# Reviewing a minibinder against histidyl-tRNA synthetase

The target is a histidyl-tRNA synthetase from Flavobacteriales, possibly a single domain of it. Its site is a β-strand with neighbouring loops, offering both backbone hydrogen bonds and side chains to pack against.

Target sequence: MTYRRLTKQQFEALHEDFGHFLASQSIDADQWAQMKEASPNLVERQLDAFSDLVWEEVLRKATFLDHFSEDGLFSFHAGQKSLRLIGVRATSAVDLSNSDGWAWLEVNWQDDQVNFYHAQKAYATNRSTELFSLIERGAVVSDGTYFWALEKILPQGKSLI

Starting minibinder, 86 residues: EKPVIILIQIKKDKETGKLQYYVYIIDAETGEVLQRFLFGEEDFIKFMEKYNKLQKAKNADNPNEKDIKKALKDLKDFLKQFENFP

The two are predicted to dock like this:
Amino acid sequence: MTYRRLTKQQFEALHEDFGHFLASQSIDADQWAQMKEASPNLVERQLDAFSDLVWEEVLRKATFLDHFSEDGLFSFHAGQKSLRLIGVRATSAVDLSNSDGWAWLEVNWQDDQVNFYHAQKAYATNRSTELFSLIERGAVVSDGTYFWALEKILPQGKSLI
Amino acid sequence: EKPVIILIQIKKDKETGKLQYYVYIIDAETGEVLQRFLFGEEDFIKFMEKYNKLQKAKNADNPNEKDIKKALKDLKDFLKQFENFP
Repeated sequence: MTYRRLTKQQFEALHEDFGHFLASQSIDADQWAQMKEASPNLVERQLDAFSDLVWEEVLRKATFLDHFSEDGLFSFHAGQKSLRLIGVRATSAVDLSNSDGWAWLEVNWQDDQVNFYHAQKAYATNRSTELFSLIERGAVVSDGTYFWALEKILPQGKSLI
Repeated sequence: EKPVIILIQIKKDKETGKLQYYVYIIDAETGEVLQRFLFGEEDFIKFMEKYNKLQKAKNADNPNEKDIKKALKDLKDFLKQFENFP
């Protein structure tokens, strides 16, 4: 198994897609019911295989990831060949998942308590595996809103809004 | 060559009111501070432009060794006029 088994709730939400997955392997509902009783190891393999298929699609489509913490945000732009990080940390607890945290940052970004981080690297193994590792560490897929907000503050020095 | 993390602290100089950029180049594998620079805003922007140009050349679809060497040389030449601060 490459990634992680989907939760029961996720399987229930995707039950039609799972049925289509089984059908693509010539497994109908009656055969599936028989496997659940007679061949539990084969059932686990099918659940794992479907879970990896779903994860691969999620990871292929992902372009931005955000990792929020009690003291900041590390935001990632996942390009095809390279991963770019822009991060901010403050010694006072700041929650950048809400507007109050961003309002604080806009006033206090030049404070001694604020550190910015920038990094960029090529993927070491492959893109999907590295993005999955970030998600396992607490990052969530996002639309890039926070990444670009941090980029406006940092690289150009545009009065740092 | 080495993967690095750029740590940036932005502080307002109390006497001049101008922004100062404390920049630490950190080895991403060891966490060791490799270099330290103090930039004014204009020099920080120039530094970031040259660094980003190097990264763009290294990560291009068809990387060109001449483009990479040129961007690296431009960055190194820019940085020679600055010394590490303690």

The binder's first strand pairs with the target's, with backbone hydrogen bonds from binder Ile6 to target His118 and from binder Ile8 to target Phe116. The binder's first helix lies alongside, reaching target Pro155, His118, Gln120 and Ser82. All structures and effects described here come from computation, not experiment.

## Phenylalanine in place of Glu41

Applied to this binder, phenylalanine in place of Glu41 is predicted to be detrimental to binding. The glutamate, in the first helix, has no steady target contact, whereas the ring meets target Pro155. Binder Ile5 and Ile10 also gain packing against target Tyr117 and Pro155, respectively. These gains do not explain the decline, and the starting design remains the running best.

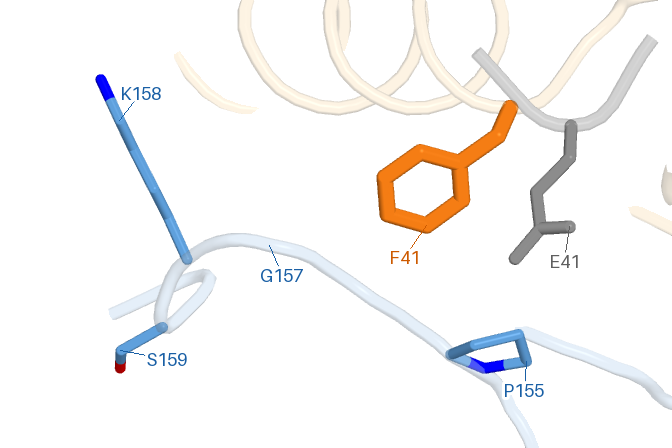
Phenylalanine in place of Glu41 near target Pro155, with the old side chain gray, the new one orange and target residues blue. Here and below, any dashes link polar atoms that lie close in one sampled model; a bond that most other predictions lack is treated as absent in the text.

## Leucine in place of Phe44

Should the binder carry leucine in place of Phe44, its affinity is expected to fall. The ring at this helix position rests on target Pro155, while the leucine meets target Leu160 in a different binding pose. With the whole binder shifted, the loss is hard to assign to one contact. Phe44 stays.

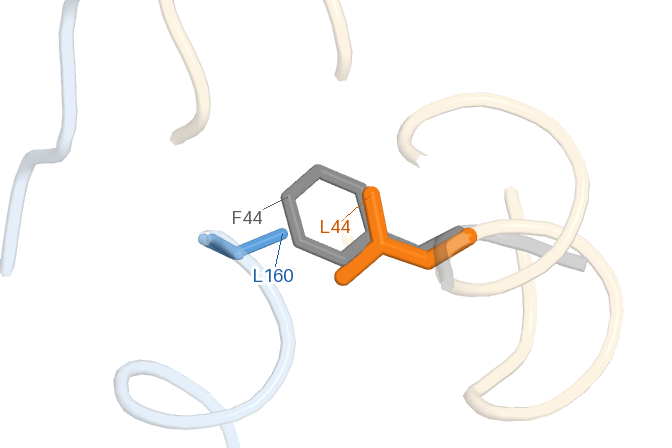
Leucine in place of Phe44 near target Leu160, with the old binder laid onto the new pose.

## Phenylalanine in place of Leu7

Swapped into the running best, phenylalanine in place of Leu7 impairs predicted binding. Both side chains reach from the first strand to target Asn115 and Tyr117, so the contacts offer no explanation. The ring finds no new partner, and the mutation is dropped.

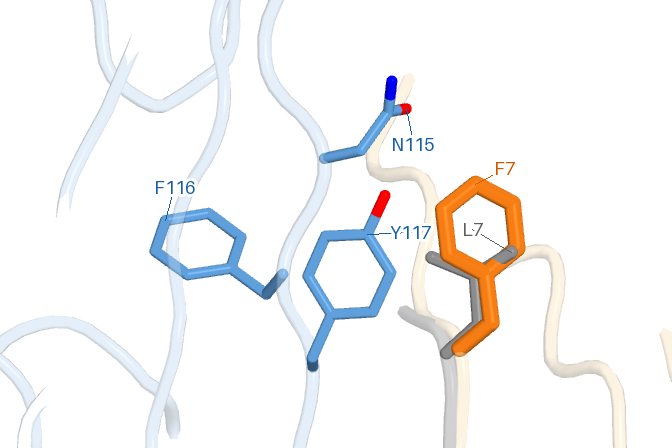
Phenylalanine in place of Leu7, with target Asn115, Phe116 and Tyr117.

## Arginine in place of Phe44

Arginine in place of Phe44 is predicted to be highly detrimental to binding. The phenylalanine lies against target Pro155, but the mutant cannot be placed reliably on the target and is discarded. A charged group is plausibly costly beside this nonpolar patch.

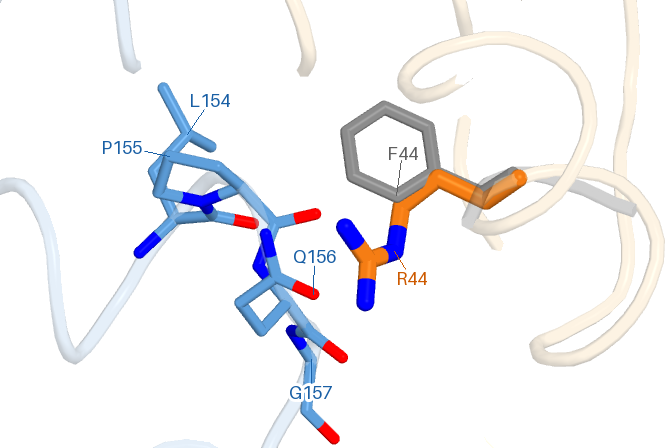
Arginine in place of Phe44, laid onto the earlier pose near target Leu154 and Pro155.

## Tryptophan in place of Ile8

With tryptophan in place of Ile8, the binder's affinity is expected to fall sharply. Ile8 pairs its backbone with target Phe116 and tucks its side chain against that residue and target Leu154. The mutant has no dependable pose, suggesting that an indole is too bulky to let the strands meet. Ile8 is retained.

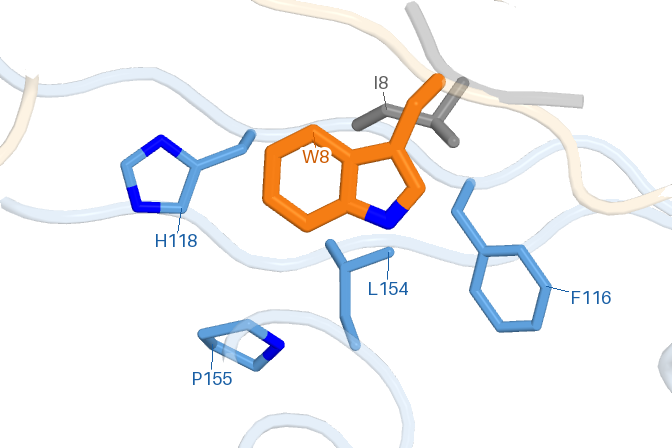
Tryptophan in place of Ile8, laid onto the earlier pose near target Phe116, His118 and Leu154.

## Glutamate in place of Ile10

Introduced into the running best, glutamate in place of Ile10 severely impairs modelled binding. The isoleucine, further along the first strand, touches target Trp109 and Phe116. With glutamate the binder's placement becomes uncertain, probably because these rings cannot compensate a carboxylate for the water it loses. The mutant is set aside.

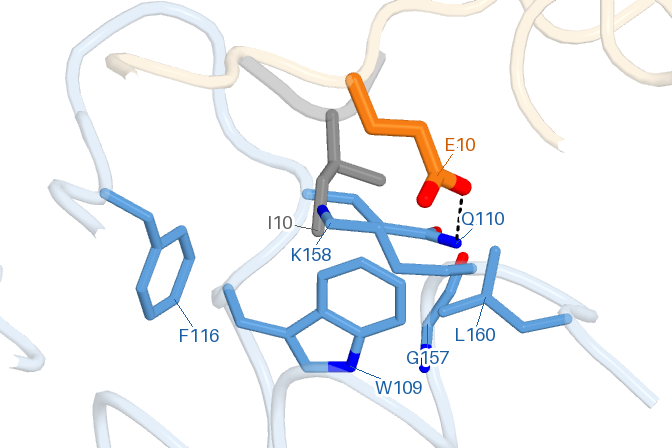
Glutamate in place of Ile10, with target Trp109, Gln110 and Phe116.

## Arginine in place of Leu7

Applied to this binder, arginine in place of Leu7 is predicted to be highly beneficial for binding. It keeps leucine's packing against target Asn115 and Tyr117 and adds a hydrogen bond to Asn115. Nearby, binder Ile5 meets target Tyr117, while binder Gln9 gains packing against target Asn115 and a hydrogen bond to the backbone of target Asp112.

A long side chain with a positive tip appears to suit this partly polar surface, though the new bond to Asn115 need not be the cause. This mutant becomes the running best.

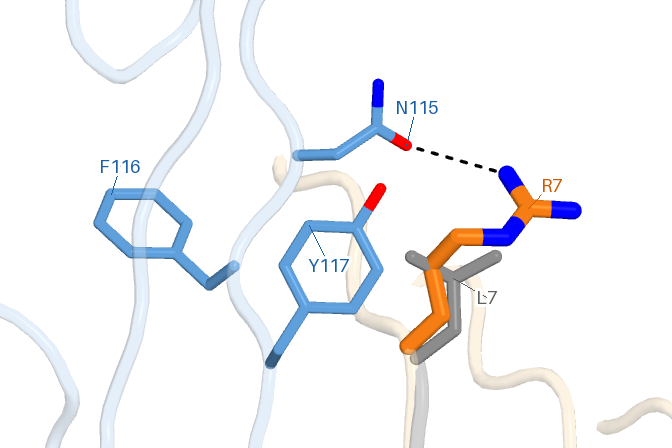
Arginine in place of Leu7, with target Asn115, Phe116 and Tyr117.

## Alanine in place of Phe44

Should the binder carry alanine in place of Phe44, its affinity is expected to hold about steady. In the running best the ring touches target Leu154, whereas alanine touches target Pro155. Binder Ile8 loses its packing against target Phe116 and Leu154, and binder Met48 leaves target Gln156.

The contacts do not explain why this costs so little when leucine fares worse, although Arg7 is now present. The ring seems dispensable in this background, but the running best keeps it.

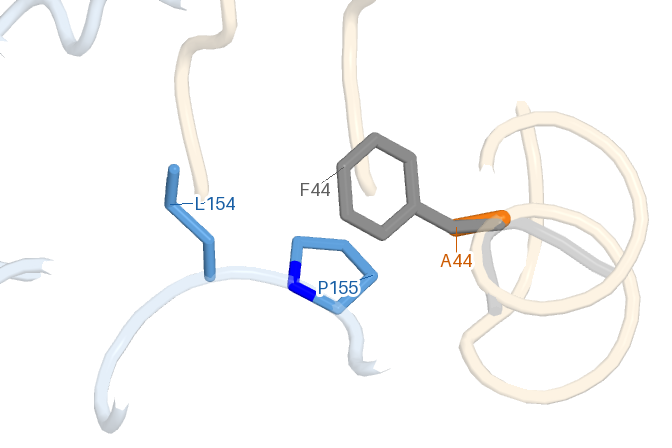
Alanine in place of Phe44, with target Leu154 and Pro155.

## Valine in place of Gln55

Swapped into the running best, valine in place of Gln55 weakens predicted binding. Either residue touches target Gln120, but binder Asn59, one helical turn away, loses contact with target Ser82. Valine is short, β-branched and less suited to helices, so it may disturb how this end sits. Gln55 stays.

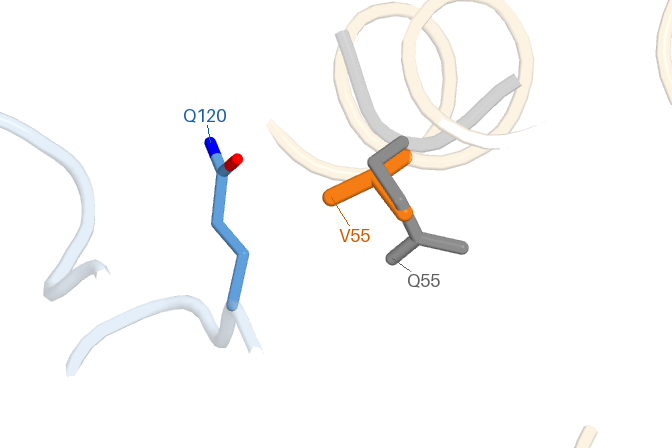
Valine in place of Gln55, with target Gln120.

## Leucine in place of Ile6

Leucine in place of Ile6 is predicted to be roughly neutral for binding. Both isomers pair with the backbone of target His118 and pack against that residue. Binder Lys11 and Lys12 gain hydrogen bonds to target Gln110, while binder Ile5, Ile8 and Phe44 lose packing against target Tyr117, Phe116 and Leu154, respectively. The gains and losses may cancel, and Ile6 is kept.

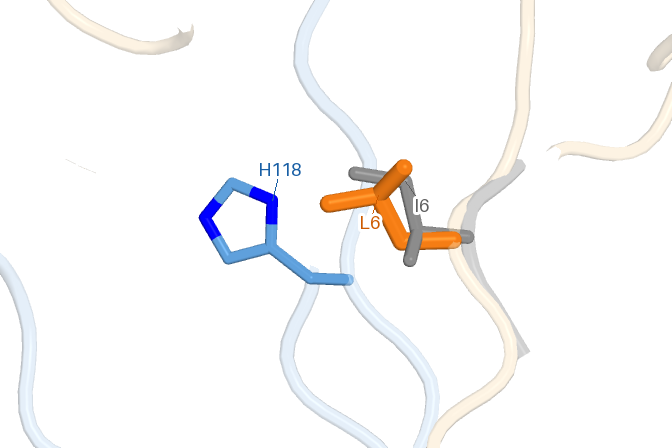
Leucine in place of Ile6, with target His118.

## Phenylalanine in place of Asn59

With phenylalanine in place of Asn59, the binder's affinity is expected to rise. Near the end of the first helix, asparagine touches target Ser82 and Ala122. The ring covers these plus target Gln120 and Lys121, and its broad face probably fits their backbone and aliphatic portions better than a small amide does.

Elsewhere, binder Ile10 reaches target Gln110, binder Glu41 reaches target Pro155, and binder Asp61 forms a backbone hydrogen bond to target Lys81, although binder Ile8 loses packing against target Phe116. Phe59 joins Arg7 in the running best.

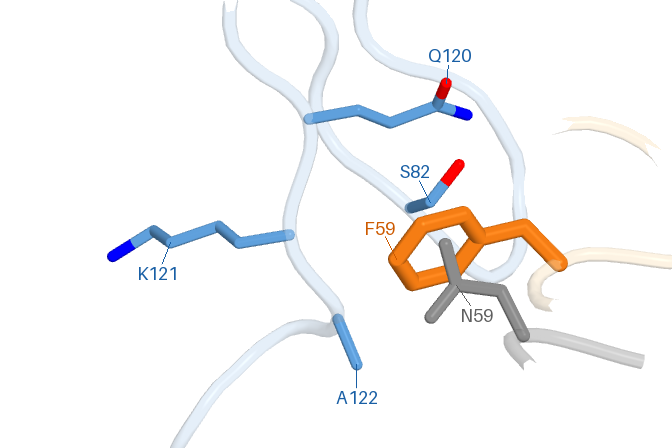
Phenylalanine in place of Asn59, with target Ser82, Gln120, Lys121 and Ala122.

## Arginine in place of Phe59

Placed in the running best, arginine in place of Phe59 impairs computed binding. It retains target Ser82 but gives up Gln120, Lys121 and Ala122, suggesting that a flexible, charged chain covers this patch poorly. Other contacts rearrange: binder Lys11 gains a salt bridge to target Asp112, for example, while binder Ile10 and Leu19 leave target Gln110. Phe59 remains.

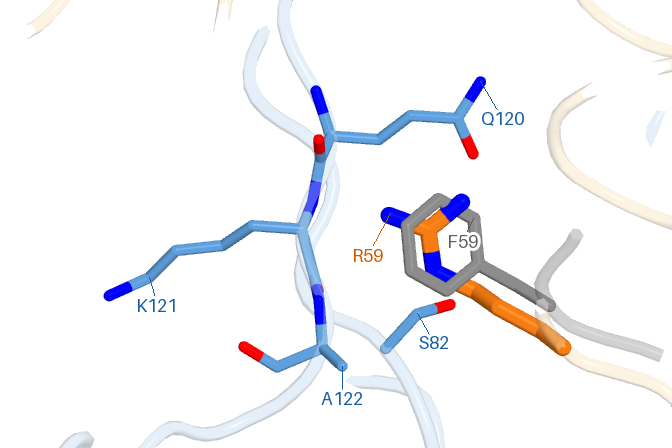
Arginine in place of Phe59, with target Ser82, Gln120, Lys121 and Ala122.

## Proline in place of Ile10

Applied to this binder, proline in place of Ile10 is predicted to be beneficial for binding. Proline no longer touches target Gln110, but preserves the packing against target Trp109 and Phe116 and the backbone hydrogen bond with target Asp112. Binder Lys11 gains a salt bridge to that aspartate, and binder Lys12 pairs its backbone with target Gln110.

Proline lacks an amide hydrogen and often disrupts strands, yet its carbonyl still accepts hydrogen bonds. Here its rigid, nonpolar ring may satisfy the aromatic patch while steering the following residues toward the target loop. Pro10 is carried forward.

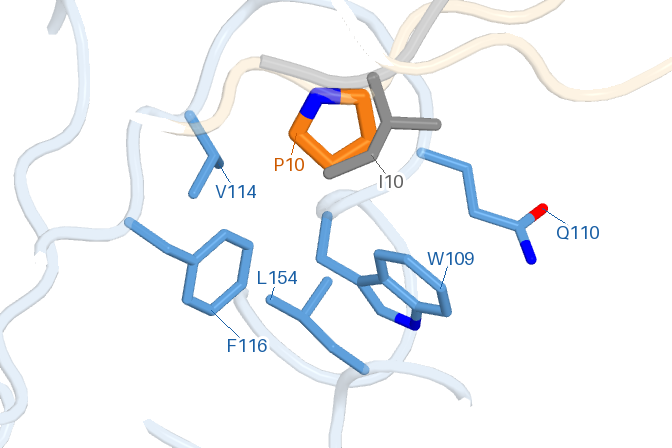
Proline in place of Ile10, with target Trp109, Gln110 and Phe116.

## Lysine in place of Arg7

Should the binder carry lysine in place of Arg7, its affinity is expected to change little. Lysine still lies against target Asn115 and Tyr117 but lacks the hydrogen bond to Asn115. This suggests that length and positive charge, which both residues share, matter more than that bond. Arg7 stays.

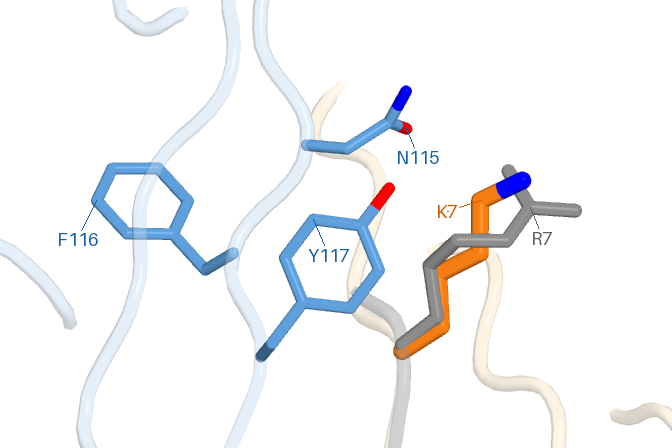
Lysine in place of Arg7, with target Asn115, Phe116 and Tyr117.

## Asparagine in place of Phe59

Swapped back into the running best, asparagine in place of Phe59 impairs predicted binding. The ring's broad coverage shrinks to a glancing contact with target Ser82 and Gln120. Binder Tyr51 gains contact with target His118, but binder Pro10 and Lys12 lose their backbone bonds with target Asp112 and Gln110. The ring appears to matter with Pro10 present too, and it is kept.

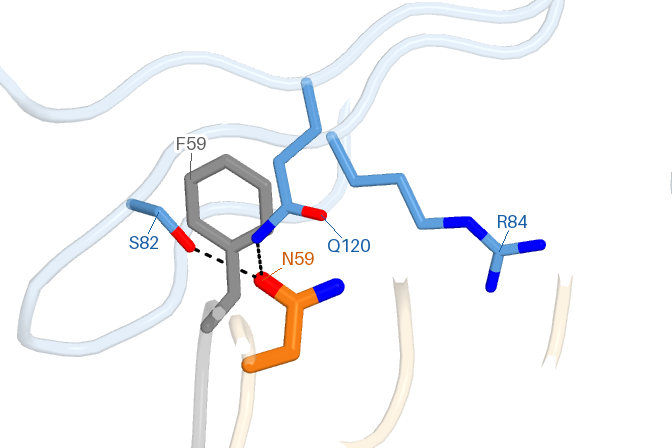
Asparagine in place of Phe59 near target Ser82, Arg84 and Gln120, with the old binder laid onto the new pose.

## Tyrosine in place of Phe59

Tyrosine in place of Phe59 is predicted to be about neutral for binding. It covers target Ser82, Gln120, Lys121 and Ala122 as phenylalanine does, and adds a hydrogen bond to the backbone of Gln120. That bond may only repay the cost of taking the hydroxyl out of water. The running best is unchanged.

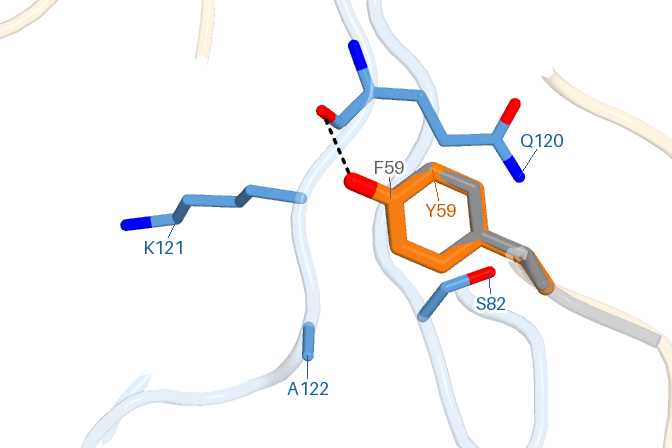
Tyrosine in place of Phe59, with target Ser82, Gln120, Lys121 and Ala122.

## Arg7, Pro10 and Phe59 together

The best design overall carries arginine in place of Leu7, proline in place of Ile10 and phenylalanine in place of Asn59. It is predicted to bind far better than the starting design, and its interface is modelled with confidence.

Final sequence: EKPVIIRIQPKKDKETGKLQYYVYIIDAETGEVLQRFLFGEEDFIKFMEKYNKLQKAKFADNPNEKDIKKALKDLKDFLKQFENFP

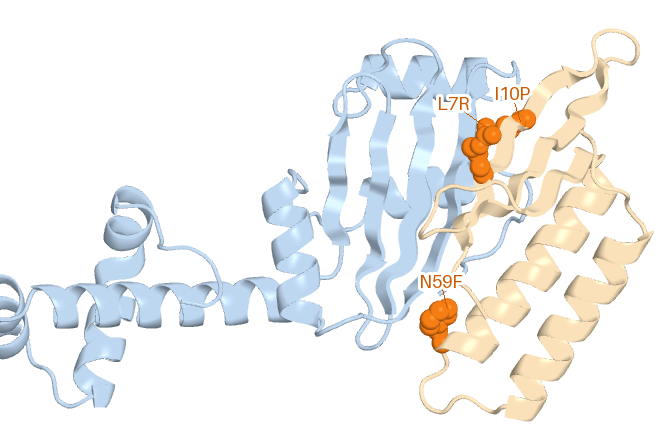
The final complex, with the target pale blue, the binder pale orange and the side chains of binder Arg7, Pro10 and Phe59 as orange spheres.

## What this target wants from a binder

The predictions favor a strand that pairs through binder positions 6 and 8 with target His118 and Phe116, and continues through positions 10 and 12 to target Asp112 and Gln110. Along it, position 6 accepts isoleucine or leucine, and position 8 prefers isoleucine to a bulky indole. Position 7 does best with arginine or lysine over target Asn115 and Tyr117, and position 10 with a compact nonpolar residue, especially proline, against target Trp109 and Phe116. On the binder's helix, the predictions favor phenylalanine or tyrosine at 59 and glutamine over valine at 55.

The largest predicted penalties come from tryptophan at binder position 8 and from charges facing nonpolar patches, namely glutamate at 10 and arginine at 44. Leucine at 44 is also disfavored, although alanine is tolerated there alongside Arg7. Aromatic rings help only in the right place: phenylalanine improves modelled binding at 59 but weakens it at 7 and 41.